Biochemist: The target is the bacterial large ribosomal subunit protein bL17: MSYRKLGRDSSARKALFRDLVTDLFLYERIQTTEAKAKAVRSIAEKLITLAKRGDLHARRLAAAYVRKERLEGQDKDALQKLFSELAARYRERPGGYTRILKLGPRRGDAAPMVYLELVDRT

The starting nanobody, numbered sequentially along its chain, is: QVQLVESGGALVQPGGSLRLSCAASGFIFGPPSMRWYRQAPGKEREWVAYINEDSDIKSYEDSVKGRFTISRDDARNTVYLQMNSLKPEDTAVYYCAKKIYSPGGPSYDSWGQGTQVTVSS

Modelled complex:
Amino acid sequence: MSYRKLGRDSSARKALFRDLVTDLFLYERIQTTEAKAKAVRSIAEKLITLAKRGDLHARRLAAAYVRKERLEGQDKDALQKLFSELAARYRERPGGYTRILKLGPRRGDAAPMVYLELVDRT
Amino acid sequence: QVQLVESGGALVQPGGSLRLSCAASGFIFGPPSMRWYRQAPGKEREWVAYINEDSDIKSYEDSVKGRFTISRDDARNTVYLQMNSLKPEDTAVYYCAKKIYSPGGPSYDSWGQGTQVTVSS
């Protein structure tokens, strides 16, 4: 019997989703399974909504989830990007900041793969 | 590309302690975020611990919280995993990893060779 099956937010699953959300904000497009993309989409859109508020409480909530990672050659980390560039980009959009593009099954286990990407990306 | 070399693995009794080291070499612009993973025989590699580049954020897999501590010495380009109150379930090959955030996409640079930790009576 596995007691981990009883929880939705095991530490390992949370660590995975924090990585994927951080990657999404840094790269603005990630490739993953459809199941993971749907979960990450929900989290990422909530974080963008928080960033649009921009207050200290919103920053503290987002910092508990988004990792302070940065792309090579960039000075802003993912959290800084979220609250500056991304918040500004979506200021006038009421929601729907991401989309899922299906890629078909991957080799091996045939898991359905997708791109998860930010809309209006640069 | 950074090379990672793990060390410090040994055979220990339950309740014992070990400190693992992960020495990084190669080009390092600044101290990177680092992760420890472990892989038991027949199982997938699982995440164990994370430390960010400023060392002010650390996180742990639930089963090791309170027993394991990740730390770093930036002057030596070395990350540590202090493992206390070891249990047989902690038996695995331990790897450190650096996530690379290149323009072509994220990846993990050199998993390291790994270091064997065996906890048995």
């Amino acid at each position: 019997m596995s007691y981990r099956k009883l929880g939705r937010d095991s530490s390992a699953r949370k660590a995975l989703f924090r990585d994927l959300v951080t990657d999404l904000f840094l790269y603005e497009r990630i490739q993953t399974t459809e199941a993971k993309a749907k979960a990450v989409r929900s989290i990422a859109e909530k974080l963008i909504t928080l960033a649009k508020r921009g207050d200290l409480h919103a920053r503290r909530l987002a910092a508990a989830y988004v990792r302070k990672e940065r792309l090579e050659g960039q000075d802003k980390d993912a959290l800084q990007k979220l609250f500056s560039e991304l918040a500004a980009r979506y200021r006038e959009r009421p929601g729907g900041y991401t989309r899922i593009l299906k890629l078909g099954p991957r080799r091996g286990d045939a898991a359905p793969m997708v791109y998860l990407e930010l809309v209006d990306r640069t | 590309q950074v090379q990672l070399v793990e060390s410090g693995g040994a055979l220990v009794q339950p309740g014992g302690s070990l400190r693992l080291s992960c020495a990084a070499s190669g080009f390092i612009f600044g101290p990177p975020s680092m992760r420890w993973y472990r892989q038991a025989p027949g199982k997938e590699r699982e995440w164990v611990a994370y430390i960010n580049e400023d060392s002010d954020i650390k996180s742990y897999e639930d089963s090791v919280k309170g027993r394991f501590t990740i730390s770093r010495d930036d002057a030596r380009n070395t990350v540590y995993l202090q493992m206390n109150s070891l249990k047989p379930e902690d038996t695995a090959v331990y790897y450190c990893a650096k996530k690379i955030y290149s323009p072509g996409g994220p990846s993990y640079d050199s998993w390291g060779q790994g270091t064997q930790v065996t906890v048995s009576s």

Structural biologist: Every structure and outcome here is a computer prediction, with nothing measured in a lab.

Biochemist: What does round 1, Y101->A/P106->F in the binder's CDR3, do?

Structural biologist: Y101 rests against target L26, Y27, E69 and L71, with backbone hydrogen bonds to Y27 and E72. P106 lies against target D23 and Y27. The variant ranks worse and has no reliable pose. Losing the tyrosine's packing may matter, but the edits aren't separated.

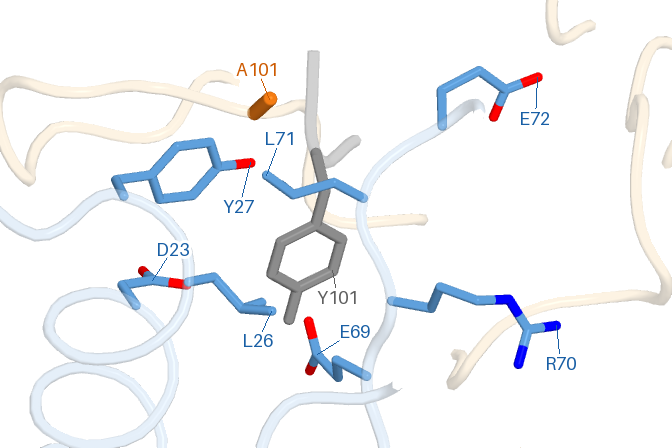
Y101->A near target L26, Y27, E69 and L71, with the old side chain gray, the new one orange and target residues blue. In every panel, a dashed line is a polar contact in that particular model; the discussion ignores those that don't recur across predictions.

Biochemist: And round 2, I100->S/G105->A/D109->F, also in CDR3?

Structural biologist: I100 grazes target Y27 and E72, G105 grazes Y27, and D109 has no steady partner. The modelled interaction gets much stronger, making this the current lead. Binder A105's backbone hydrogen-bonds to target Y27, and F109 brushes target D19. Binder S102 and S107 gain hydrogen bonds to target E72 and D23, respectively. Removing a negative charge near this acidic patch may contribute.

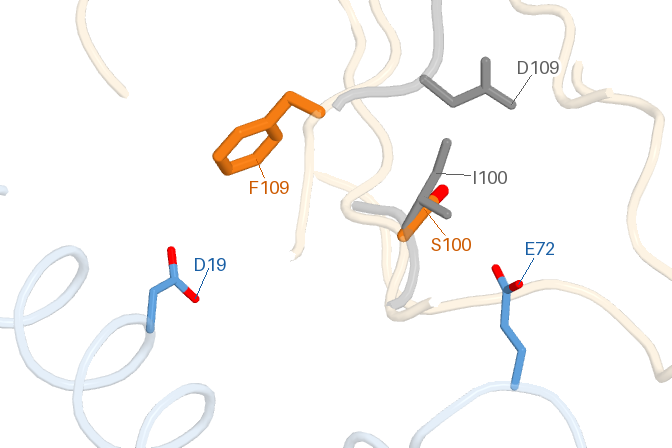
I100->S/D109->F with target D19 and E72.

Biochemist: What about S33->A/S102->D in round 3?

Structural biologist: S33 in CDR1 hydrogen-bonds to target E69, and S102 to target Y27 and E72. The pair is expected to hurt badly, and the binder's placement becomes uncertain. Alanine lacks the hydroxyl, while aspartate may repel target E72.

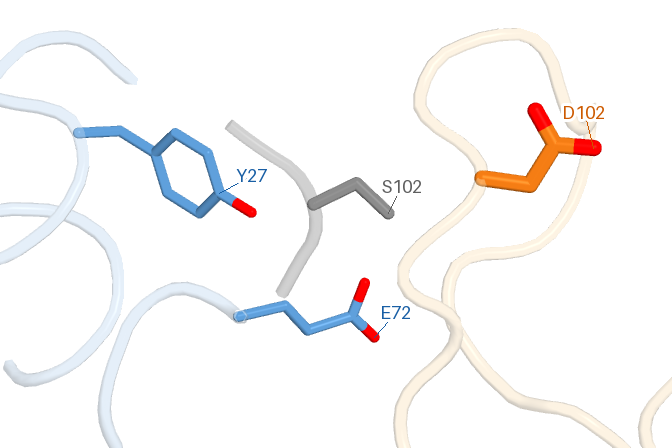
S102->D laid onto the earlier pose, beside target Y27 and E72.

Biochemist: Round 4 is Y50->W/P103->A/P106->A. How does it fare?

Structural biologist: Y50 in CDR2 leans on target R67 and hydrogen-bonds to E69. P103 sits against target E72, and P106 now only skims Y27. This ranks far worse, with no dependable pose. Replacing two prolines may loosen CDR3.

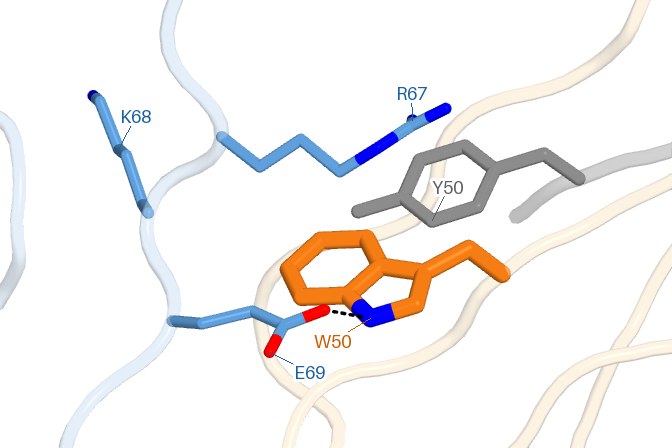
Y50->W with target R67, K68 and E69.

Biochemist: And S102->W/P103->Y/S107->F in round 5?

Structural biologist: S102 and P103 both engage target E72, while S107 bonds to target D23 and rests on Y27. The edits are predicted to diminish binding. W102 and F107 pack against the serines' partners, and Y103 just reaches target L71. Aromatic packing seems a poor substitute for hydroxyl bonds to acids.

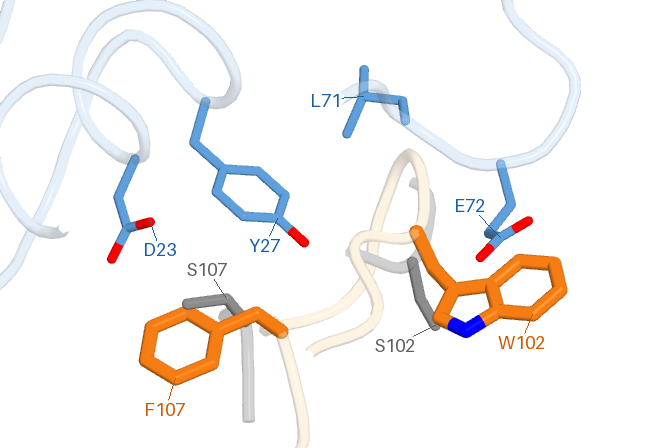
S102->W/S107->F with target D23, Y27, L71 and E72.

Biochemist: What happens with Y50->W/S100->W/S107->I in round 6?

Structural biologist: Y50 contacts target R67 and E69, S100 skims Y27 and E72, and S107 bonds to D23. The modelled interaction gets weaker. W50 keeps the bond to target E69 but leaves R67 for K68, and W100 meets target E72. I107 covers target D23 without hydrogen-bonding, a possible cost.

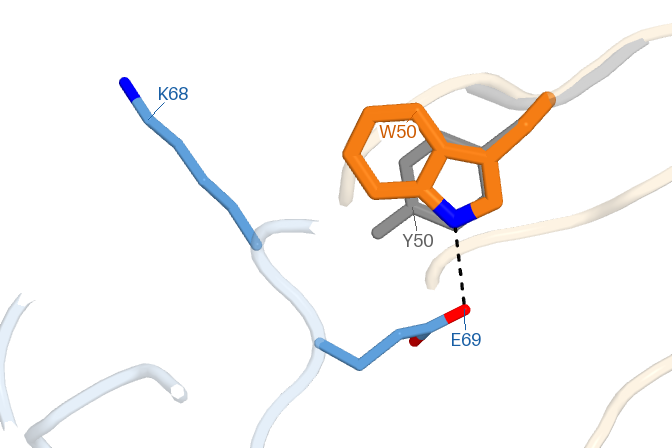
Y50->W near target K68 and E69, with the old binder laid onto the new pose.

Biochemist: Round 7, R35->K/P106->S/S107->I?

Structural biologist: R35 in CDR1 forms a salt bridge with target D19, close to target R67. P106 and S107 face target Y27, with S107 also bonding to D23. This ranks much worse. K35 keeps the bridge, but binder positions 50, 102 and 107 lose their hydrogen bonds to target acids, which may explain the drop.

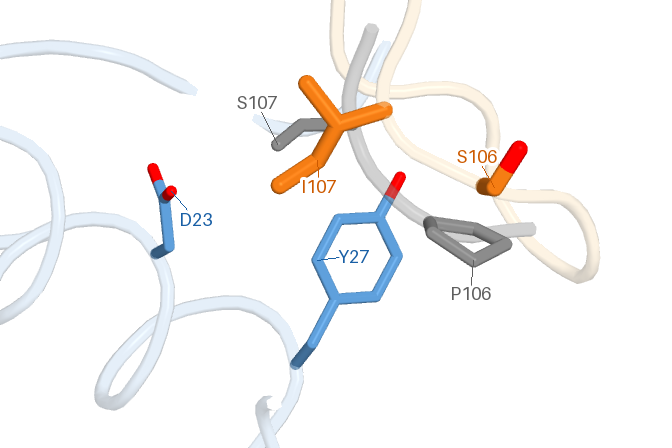
P106->S/S107->I with target D23 and Y27.

Biochemist: How about Y101->F/P103->D in round 8?

Structural biologist: Y101 nestles among target L26, E69 and L71, and P103 against E72. Predicted binding is sharply diminished, and no clear pose emerges. Phenylalanine keeps the ring, so I suspect the aspartate near target E72, though the missing hydroxyl could matter too.

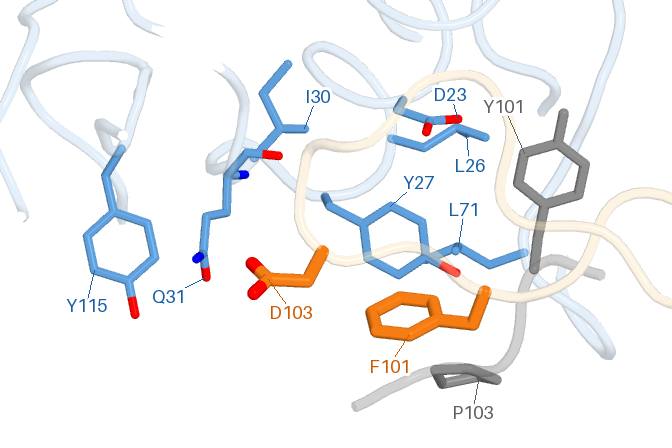
Y101->F/P103->D laid onto the earlier pose, with target D23, L26, Y27 and L71.

Biochemist: And round 9, R35->S/P103->G/S107->I?

Structural biologist: The old residues contact target D19, E72 and D23, respectively. The combination is expected to hurt greatly. Its pose is too uncertain to read, but serine cannot replace arginine's salt bridge, and glycine may make the loop floppier.

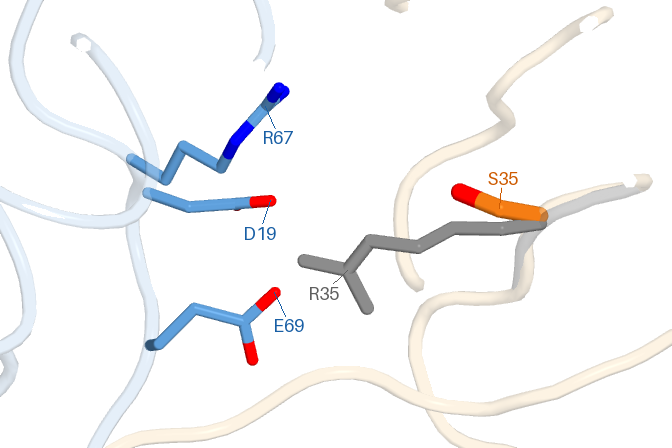
R35->S laid onto the earlier pose, near target D19, R67 and E69.

Biochemist: What does E53->Y/S100->N/Y101->T do in round 10?

Structural biologist: E53 in CDR2 forms a salt bridge with target R70, S100 lightly touches Y27 and E72, and Y101 lies against target L26, E69 and L71. The variant ranks worse. Y53 lies along target K68 and R70 and bonds to D77. T101 keeps the backbone bond to target E72 and adds others, but loses L26 and E69. The new polar contacts apparently don't repay the lost packing and bridge.

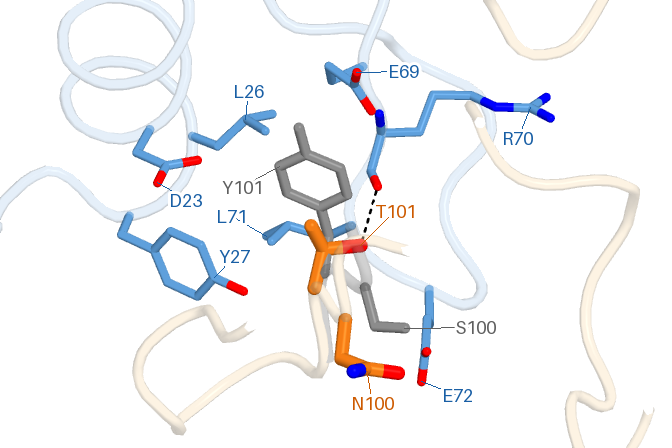
S100->N/Y101->T with target L26, Y27, R70, L71 and E72.

Biochemist: Round 11 brings K99->H/P103->N/F109->K. What follows?

Structural biologist: K99 in CDR3 forms a salt bridge with target D23, P103 meets E72, and F109 brushes D19. The modelled interaction gets far weaker, without a trustworthy pose. Histidine, being mostly neutral, probably cannot sustain that bridge.

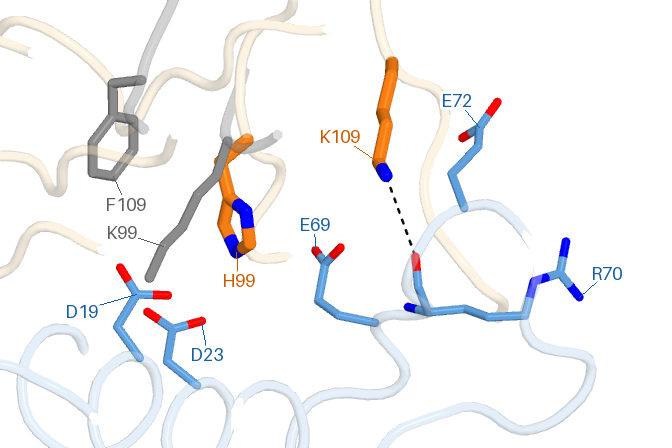
K99->H/F109->K with target D19, D23 and E72.

Biochemist: And P103->S/S107->H in round 12?

Structural biologist: P103 rests on target E72, and S107 engages D23 and Y27. This ranks far worse. H107 still bonds to target D23 but no longer packs against Y27, S103 has no steady contact, and binder S102 loses its bond to target E72. The loop probably fits less snugly.

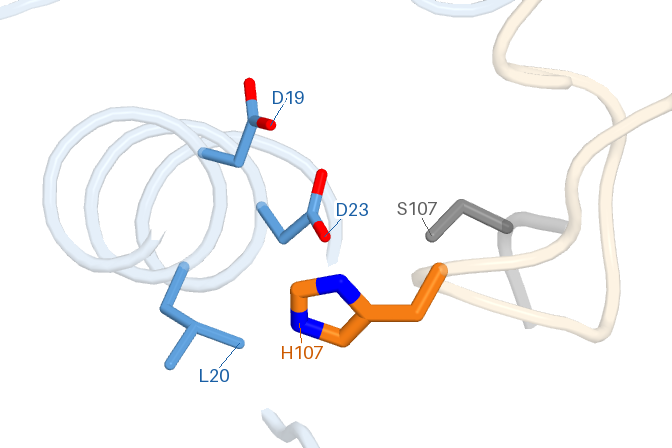
S107->H near target D19, L20 and D23, with the old binder laid onto the new pose.

Biochemist: What about round 13, E53->D/K99->R?

Structural biologist: E53 pairs with target R70, and K99 with target D23. The edits are predicted to diminish binding greatly. Yet both salt bridges survive, and R99 adds packing against target D19, so the contacts don't explain it.

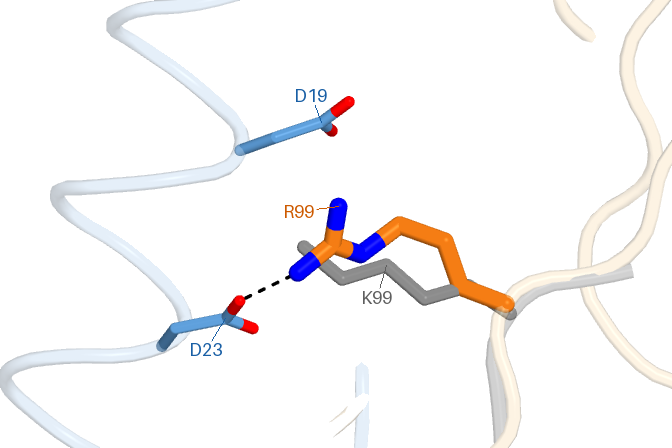
K99->R with target D19 and D23.

Biochemist: And S100->I/A105->G in round 14?

Structural biologist: S100 skims target Y27 and E72, and A105's backbone bonds to Y27. The pair is predicted to boost binding, and this becomes the current lead. I100 and G105, both starting residues, touch the target only lightly. Binder K65 gains a hydrogen bond to target S11, while binder D62 and S102 each lose one, leaving no obvious reason for the gain.

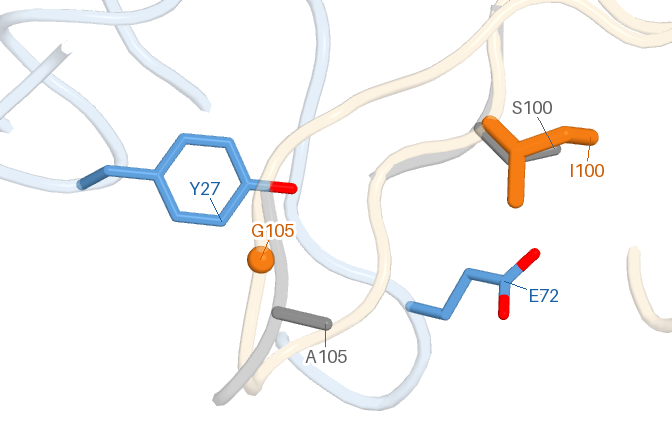
S100->I/A105->G with target Y27 and E72.

Biochemist: How does round 15, R35->Y/S102->T/S107->N, compare?

Structural biologist: R35 pairs with target D19, S102's backbone bonds to Y27, and S107 bonds to D23. The modelled interaction gets much weaker, and the binder can't be placed reliably. Losing the positive charge facing target D19 is one plausible cause.

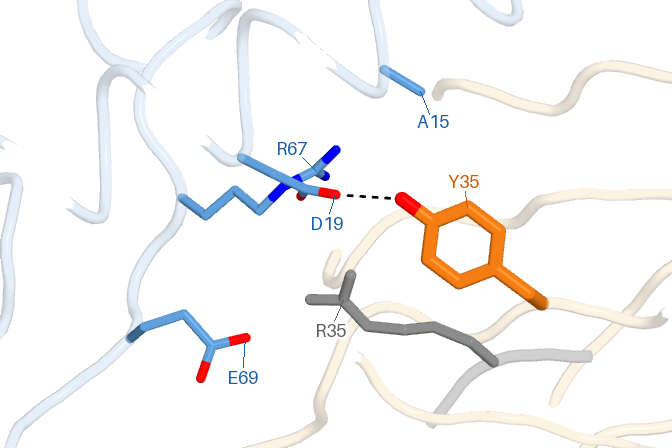
R35->Y with target A15, D19, R67 and E69.

Biochemist: Round 16, K99->V/Y101->L/S107->N?

Structural biologist: K99 and S107 both hold target D23, while Y101 covers target L26, E69 and L71. These edits are expected to hurt severely. No convincing pose remains, perhaps because the salt bridge and aromatic packing go together.

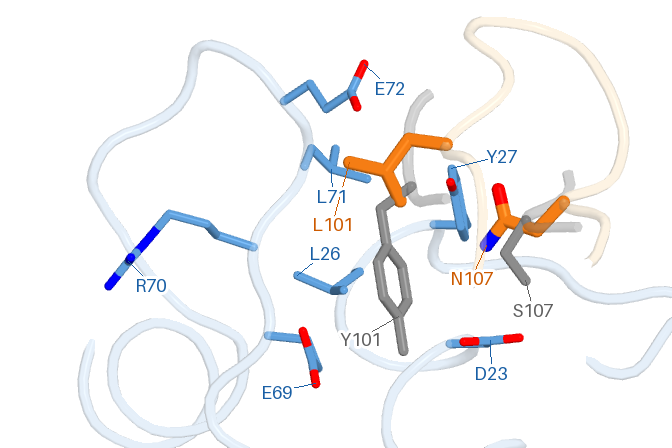
Y101->L/S107->N laid onto the earlier pose, with target D23, L26, Y27 and L71.

Biochemist: And S33->E/E53->Y in round 17?

Structural biologist: S33 hydrogen-bonds to target E69, and in the current lead E53 sits near that same acid. The variant ranks far worse. Y53 settles against target K68, while E33 presses on target E69, where the two negative charges probably repel.

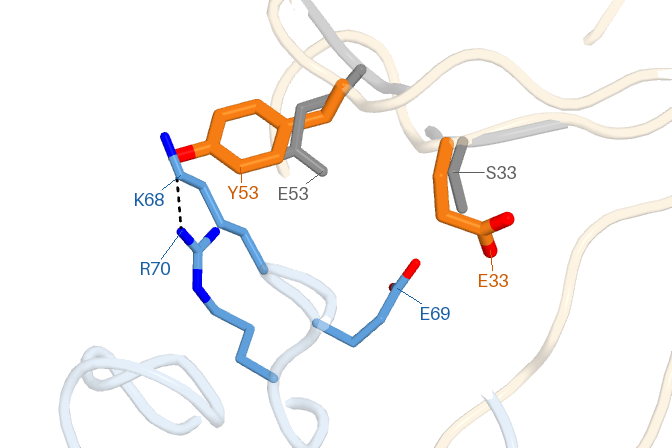
S33->E/E53->Y with target K68, E69 and R70.

Biochemist: Which design ranks best overall?

Structural biologist: The one from round 14: QVQLVESGGALVQPGGSLRLSCAASGFIFGPPSMRWYRQAPGKEREWVAYINEDSDIKSYEDSVKGRFTISRDDARNTVYLQMNSLKPEDTAVYYCAKKIYSPGGPSYFSWGQGTQVTVSS

It ranks far better than the start and differs only by D109->F, which isolates that edit. F109 makes little contact, so the benefit may come from removing an acid or from shaping CDR3.

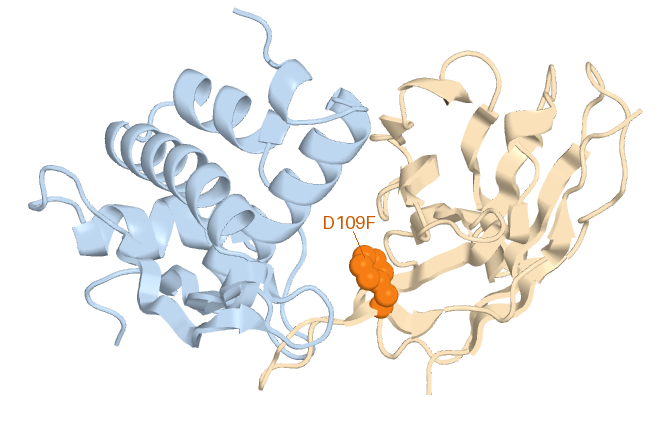
The whole final complex, with the target pale blue, the binder pale orange and the D109->F side chain as orange spheres.

Biochemist: So what does this target want from a binder?

Structural biologist: The predictions favor positive charges and small hydrogen-bond donors facing its acids: binder R35 at target D19, K99 and S107 at target D23, and S33 at target E69. They favor tyrosine at binder 101 against target L26 and L71, followed by serine and proline against target Y27 and E72, and phenylalanine over aspartate at binder 109. In the framework, W47, D62 and K65 hold the target's S10 to A15 stretch, though none is varied here.

Most edits come in groups, so individual blame is tentative. Still, the predictions argue against adding acids near target E69 or E72, enlarging binder S107, replacing binder P103, or swapping binder R35 or K99, even for another positive residue.